The surface covered by this nanobody centered on a helix in a DUF4333 domain-containing protein from Streptomyces sp. TRM68367. Small and aliphatic side chains lay there between glutamates and an arginine, with aspartate-bearing loops nearby.

Target sequence: MAAVAGVITYVLAGKDLQHTTLDRLGLKVKVDGHPAVDRTILEARIEGWYNPLPWIGRKIHDVSCPAHLKAVVGTEEMCTARTDDGRVSIPVRVVRIEGDPTKVKVFWKFER

Starting nanobody: EVQLQASGGGFVQPGGSLRLSCAASGYIDSFAYVGWFRQAPGKEREFVSAISGGPGVTTYYADSVKGRFTISRDNSKNTVYLQMNSLRAEDTATYYCAPAFRKFGKLVPVSYYYWGQGTQVTVSS

A model of the two together, with the target as the first chain:
């Protein structure tokens, strides 16, 4: 029982690492000529995975990311969200990029 | 990226019923919500209904459809349904499903660049 709960916690805590595939319509989103992850994708994914269990993260809403996340390793931005206790800052960065120019897979991470 | 494909539209008389389906393909990560949105010619897209992911089931409806539409999901089929009853002419629109999240007290969809094709619902005598 305890080993299973520990594995579930480990797996779900690891969802702070996200991946987004940019192809077709997603490649139309650009920042400085580079493909970018649309900010609403960032906002929706962060809301969905910030608090997967009661002891991982905390409940948030109104996630707001100031810009599309340029698909260049090391790109960072600071998103914000609201909790019952006020606002929180949520750093977001691009960790790794895979694929080719027609299908770009962006691995990005947010911090809890 | 998540592909949400809407289907099940059609032509129906006022008072009729239709059931729309929103199938996710090739991707099992969930967003906080899956929502139904519609757009009539010459009008802006508007929220219709949304359902939460996860173990609980939380649903939301636009005032114009409350009591007539029912949203549900079947996790085994990775599909969200919209049962539309008592259809009216003003329900005529292209219906889309899209991932959604809460912002400023409202359910907001992800950018429409990531929406799948919609399904046409036409209510006319």

Every structure and outcome described here was predicted by computation, and none was measured. Residues are numbered sequentially along each chain, without an antibody numbering scheme.

At the start, the binder's CDR1 and CDR3 loops lay against the target helix from Thr40 to Trp49. Binder Lys103 formed a salt bridge with target Glu43, as did the binder's framework residue Glu1 with target Arg45. Each variant was made from the best design so far, called the parent, and compared with it.

The first edit, P109L, replaced a CDR3 proline that had no consistent contact with the target. The variant was predicted to bind worse and could not be placed on the target with confidence. Proline restricts the backbone, so it may have held the loop in shape for its neighbors.

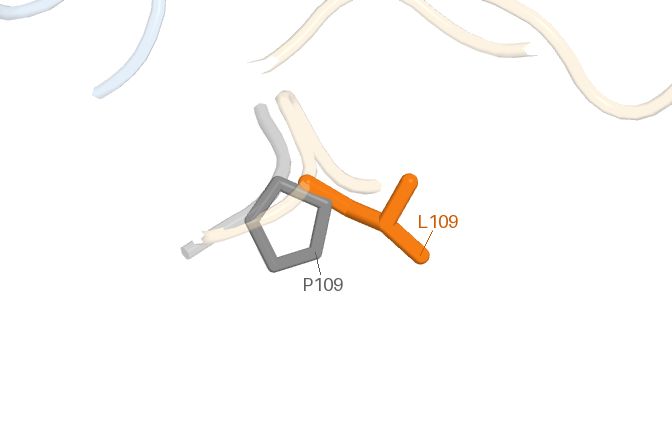
P109L is shown with the old side chain gray and the new one orange; target residues, blue in close-ups, are too distant to appear here. Here and below, any dashes link polar atoms that lie close in one sampled model; the text counts only contacts that most of the models share.

F31D+F101Y changed CDR1 Phe31, which rested on target Ala44 and Arg45, and CDR3 Phe101, which covered target Thr40, Glu43 and Ala44. Predicted affinity was lower, and no reliable binding arrangement emerged. Either trading a ring for a charge or adding a hydroxyl could have disturbed the packing around Ala44.

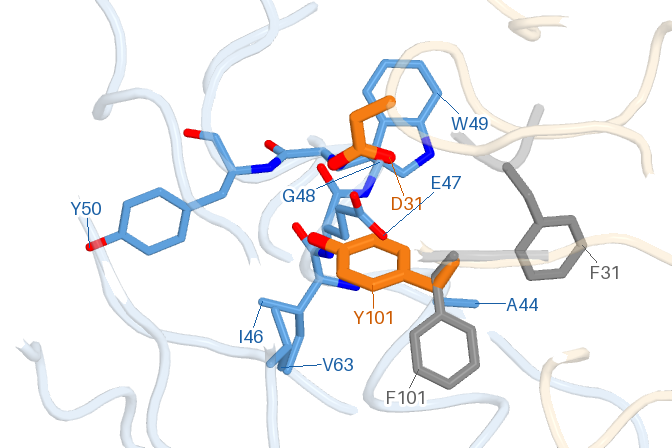
F31D+F101Y is overlaid on the parent's pose near target Ala44, Glu47 and Trp49.

F101I altered only the ring over target Thr40, Glu43 and Ala44. This variant scored far below the parent, and its position on the target was uncertain. Isoleucine is hydrophobic but shorter and branched, which suggested that the site depended on phenylalanine's reach and flat shape.

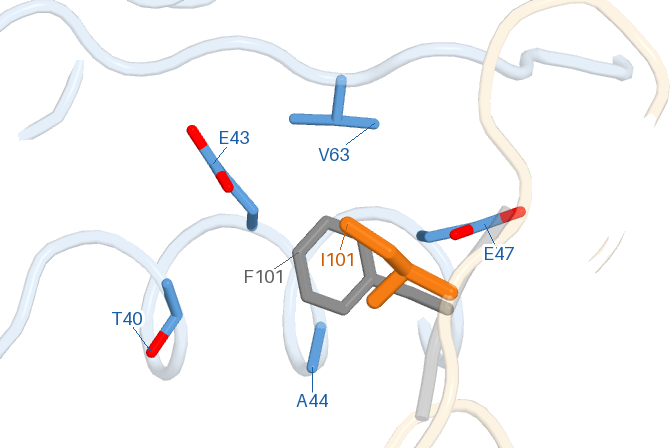
F101I is shown beside target Thr40, Glu43 and Ala44.

F101W+G105F put a larger ring at the same site and replaced CDR3 Gly105, which grazed target Asp62. The pair was predicted to be strongly deleterious, with no dependable model of the complex. Tryptophan may have been too bulky, or the loop may have needed glycine's flexibility.

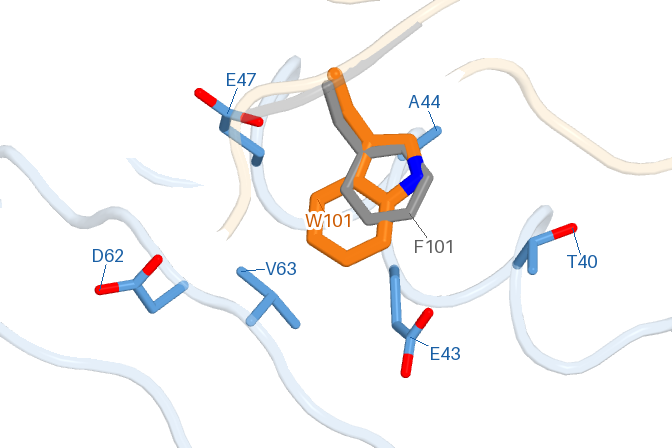
F101W appears with target Thr40, Glu43, Ala44 and Asp62.

G53L+Y113L combined an edit at CDR2 Gly53, which had no regular target partner, with one at CDR3 Tyr113, which lay against target Lys28 and Val29. The combination was predicted to be neutral, and the parent was kept. Leu53 made no steady contact, while Leu113 met target Leu25. Binder Ser30 gained packing against target Arg45, but binder Ala32 and Tyr114 lost contacts, so the changes may have balanced out.

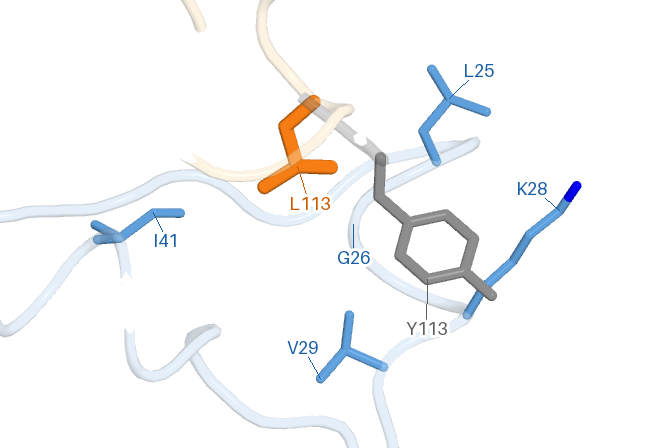
Y113L is shown among target Leu25, Lys28 and Val29.

Y27R replaced a CDR1 tyrosine that made no lasting contact with the target. The variant was predicted to bind better and became the parent. Arg27 found no steady partner either, so the contacts did not explain the gain.

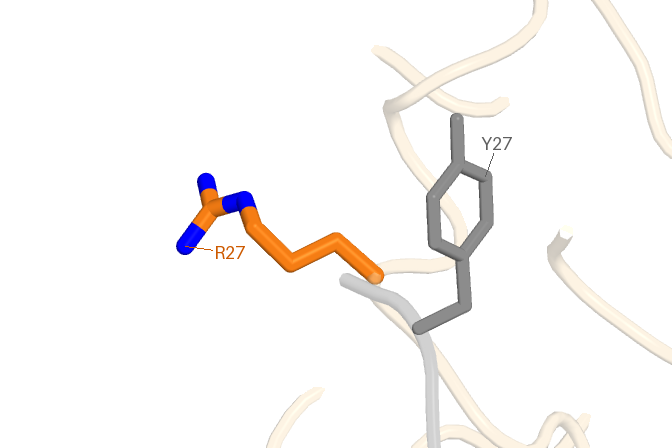
Y27R is shown with the old binder laid onto the new pose and no target residue close enough to draw.

Y114L exchanged the CDR3 ring that lay across target Gly26, Asp38 and Ile41. It scored below the parent. Leu114 did not engage the target, and binder Tyr112 took over that patch, while binder Arg102 lost its hydrogen bonds to target Glu47 and Asp62. The loop seemed to have filled the vacancy at a cost elsewhere.

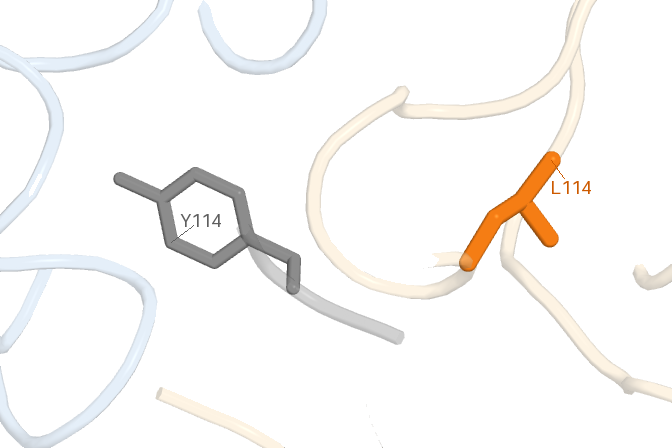
Y114L is shown with the old binder overlaid on the new pose and no target residue in range.

R102D reversed the charge of the CDR3 arginine that made those backbone-mediated hydrogen bonds with target Glu47 and Asp62. Predicted affinity was far lower, and the binder had no well-defined placement. An aspartate was probably repelled by this acidic part of the target.

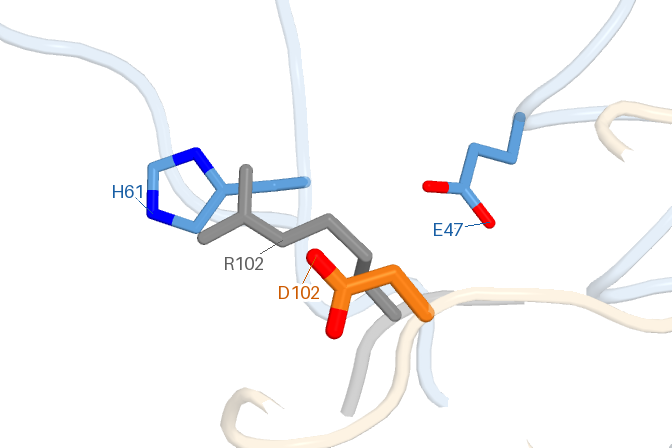
R102D appears beside target Glu47 and His61.

S30D+F31Y edited adjacent CDR1 residues. Ser30 touched target Arg45 and made a backbone hydrogen bond with Trp49, while Phe31 lay on target Ile41, Ala44 and Arg45. The variant scored above the parent, and both edits were carried forward. Asp30 kept the serine's contacts, and Tyr31 left Ile41 but stayed on Ala44 and Arg45, adding a hydrogen bond to the arginine. That bond, the negative charge near Arg45, or both may have helped.

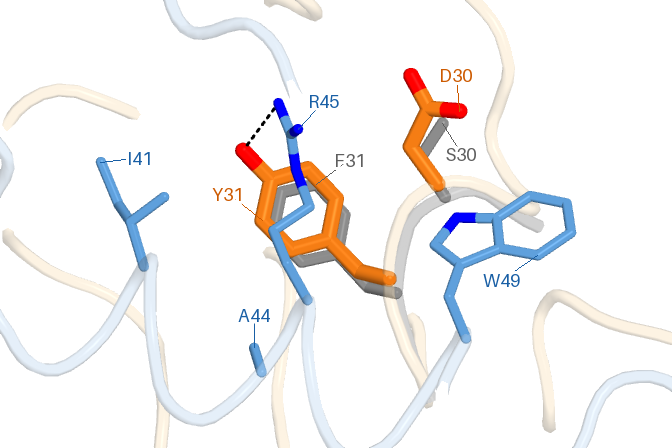
S30D+F31Y is shown with target Ile41, Ala44, Arg45 and Trp49.

Y31E+V110I replaced the new tyrosine on target Ala44 and Arg45, and enlarged CDR3 Val110, which sat on target Thr40 and Ile41. The variant was predicted to bind far worse and gave no trustworthy pose. Glutamate could in principle pair with Arg45 but might not replace a ring's packing, although this variant did not separate the two edits.

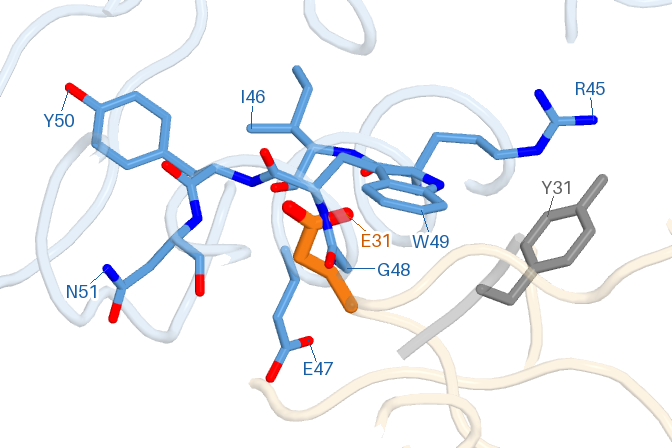
Y31E is laid onto the parent's pose near target Arg45, Glu47 and Trp49.

D29G+Y31F removed a CDR1 aspartate that brushed target Trp49, along with the hydroxyl of Tyr31, the residue hydrogen-bonded to target Arg45. Together the edits were predicted to be deleterious. Gly29 still brushed Trp49, and Phe31 contacted target Ile41, Ala44 and Arg45 without the hydrogen bond. This fitted a useful role for the hydroxyl, though glycine could also have loosened the loop.

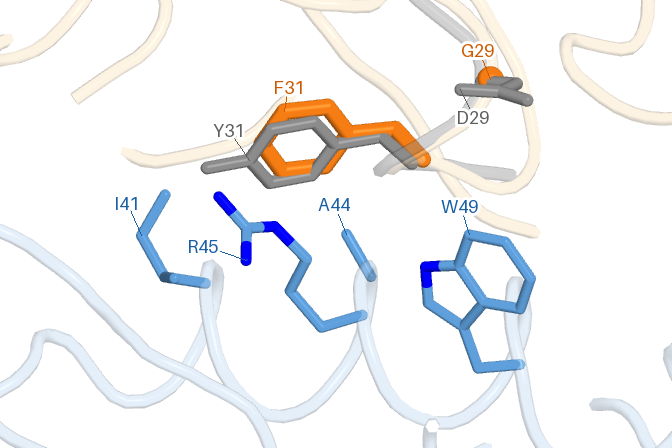
D29G+Y31F appears with target Ile41, Ala44, Arg45 and Trp49.

G105L+V110F added bulk in CDR3, at the glycine skimming target Asp62 and the valine on target Thr40 and Ile41. The variant scored far below the parent, and its binding mode was unresolved. A ring may not have fitted against the helix, but loss of Gly105, shared with F101W+G105F, was also a plausible cause.

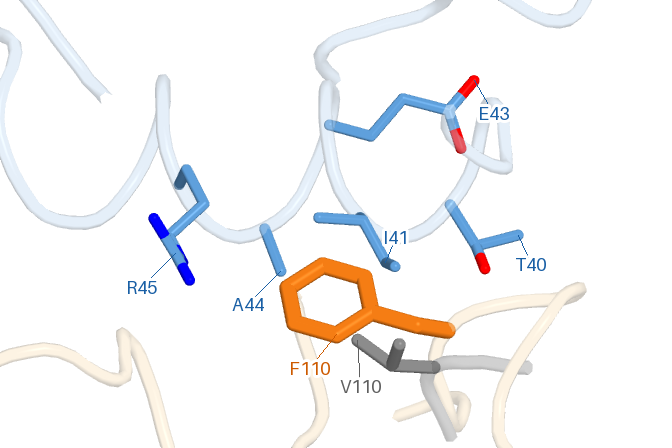
V110F is overlaid on the parent's pose beside target Thr40, Ile41 and Ala44.

V110I+Y113F lengthened that same valine by one carbon and took the hydroxyl from Tyr113, which in this parent contacted target Leu25, Gly26 and Ile41. Predicted affinity was higher, making this the new parent. Ile110 stayed on target Thr40 and Ile41, while Phe113 only grazed Leu25. Isoleucine may have filled the space better, though neither edit was tested alone. Its presence here also pointed to Y31E as the likelier problem in Y31E+V110I.

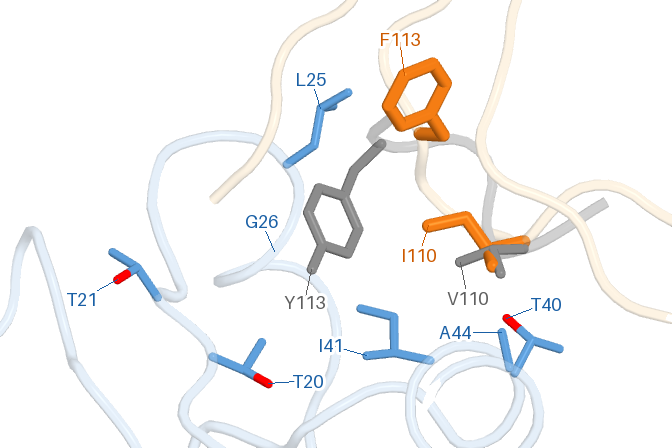
V110I+Y113F is shown with target Leu25, Gly26, Thr40 and Ile41.

G56E placed an acid at a CDR2 glycine with no stable target contact. The edit was predicted to be strongly deleterious. Glu56 formed a salt bridge with target Lys59, but binder Ile110 lost target Ile41, and the backbone hydrogen bond with target Trp49 passed from binder Asp29 to Asp30. The new ion pair may have pulled the binder out of its better packing.

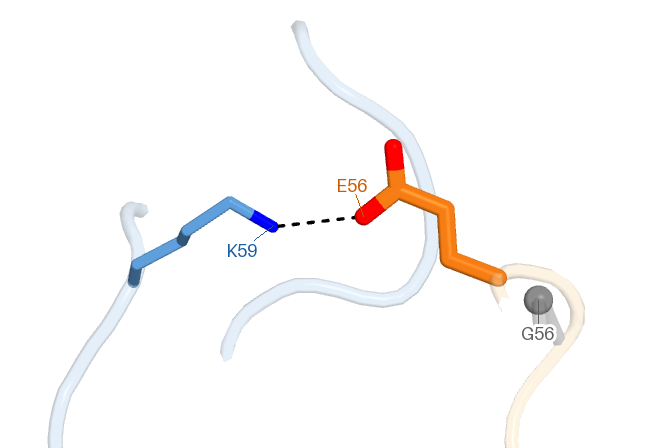
G56E appears next to target Lys59.

Y33T shortened a CDR1 tyrosine that only lightly touched target Glu47. The variant was predicted to bind far worse and could not be positioned reliably. So slight a contact did not account for the result, and the ring may instead have supported the binder's own loops.

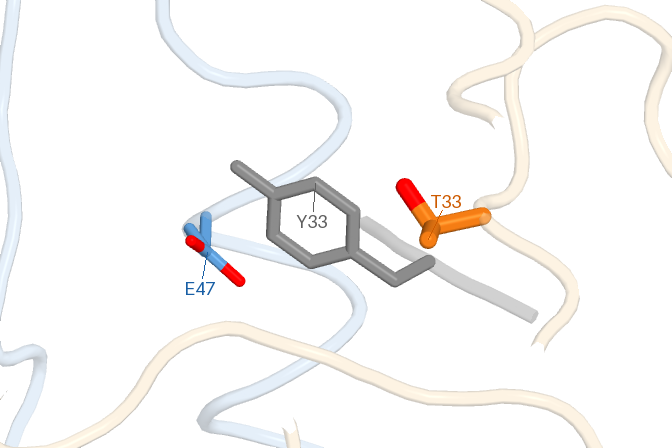
Y33T is shown near target Glu47.

F104D+F113I replaced CDR3 Phe104, which had a backbone hydrogen bond to target Asp62, and Phe113, at the edge of target Leu25. Predicted affinity was much lower. Asp104 kept the bond but brought its negative charge close to Asp62. Ile113 skimmed target Leu25 and Asp38, and binder Tyr112 lost its contact with target Val29. Repulsion between the aspartates was a likely contributor.

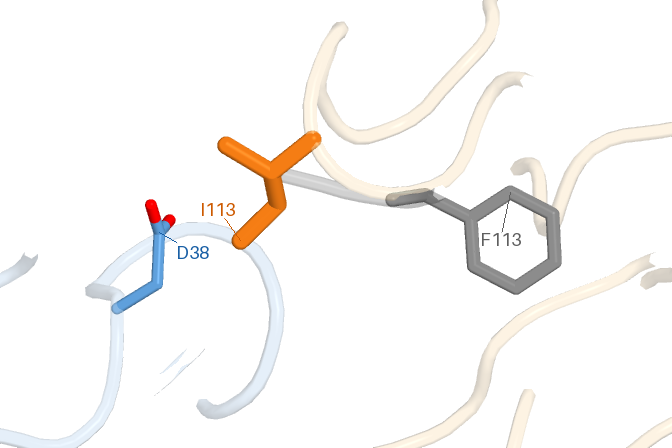
F113I is shown with target Asp38.

F104D+I110V paired the same edit beside target Asp62 with a return to valine over target Thr40 and Ile41. It scored far below the parent. Val110 retained that packing, and Asp104 again sat near Asp62, while contacts elsewhere were both gained and lost. The recurring pair of like charges strengthened the case against Asp104 without isolating it.

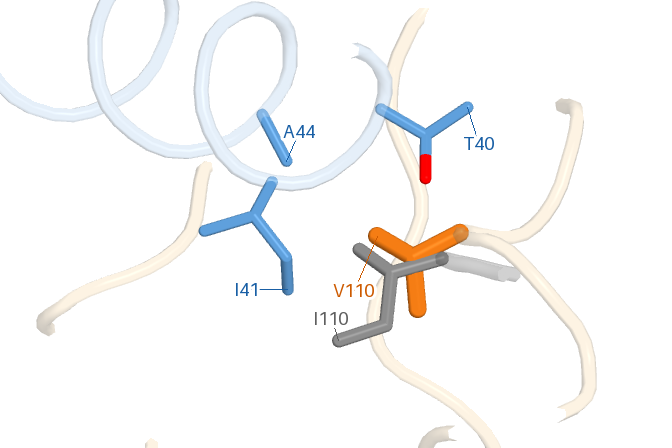
I110V appears with target Thr40, Ile41 and Ala44.

Y31Q+A32Y changed the tyrosine on target Ala44 and Arg45 together with CDR1 Ala32, which touched target Glu47 and shared a main-chain hydrogen bond with Ala44. The variant was predicted to bind much worse, with no convincing placement on the target. Glutamine may have given up the ring's packing, or a tyrosine at position 32 may have crowded the closely approaching backbones.

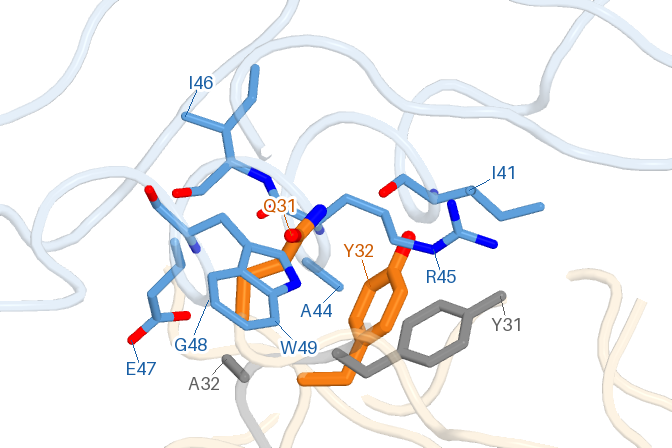
Y31Q+A32Y is laid onto the parent's pose near target Ala44, Arg45 and Glu47.

The best design overall carried Y27R+S30D+F31Y+V110I+Y113F. Its predicted affinity was far higher than that of the starting nanobody, and its interface was modelled with moderate confidence.

Final nanobody: EVQLQASGGGFVQPGGSLRLSCAASGRIDDYAYVGWFRQAPGKEREFVSAISGGPGVTTYYADSVKGRFTISRDNSKNTVYLQMNSLRAEDTATYYCAPAFRKFGKLVPISYFYWGQGTQVTVSS

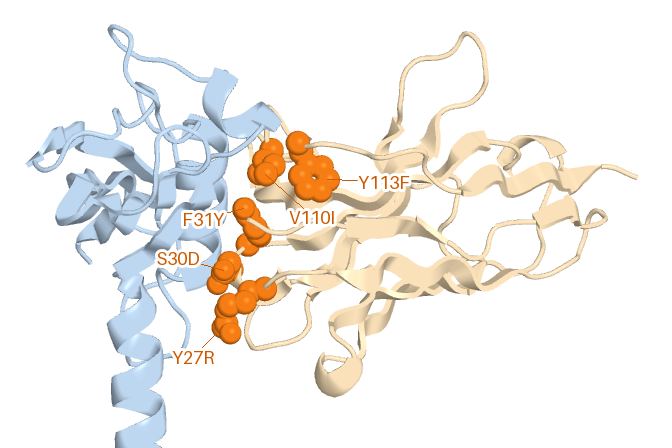
The whole final complex is shown with the target pale blue, the binder pale orange and the side chains that differ from the start as orange spheres.

Taken together, the predictions favored a binder that covered target Thr40, Ile41, Ala44 and Arg45 with closely fitted side chains. Binder position 101 did best with phenylalanine, and position 31 with an aromatic ring, preferably a tyrosine able to hydrogen-bond to target Arg45, flanked by Asp30 and a small Ala32. Position 110 suited a branched aliphatic residue, with isoleucine favored when paired with Phe113. Several of these preferences rested on paired edits and so remained inferences.

Along the target's acidic edge of Glu43, Glu47 and Asp62, the favored designs kept binder Arg102, Lys103 and an uncharged Phe104. The predictions also preferred Tyr114 to leucine, and favored Arg27, Tyr33, Gly56 and Pro109 despite little sign of helpful direct contact. They argued against acids at binder positions 31, 102 and 104, against large side chains at 32 and 105, against a ring at 110, and against adding a peripheral salt bridge at the expense of packing on the central helix.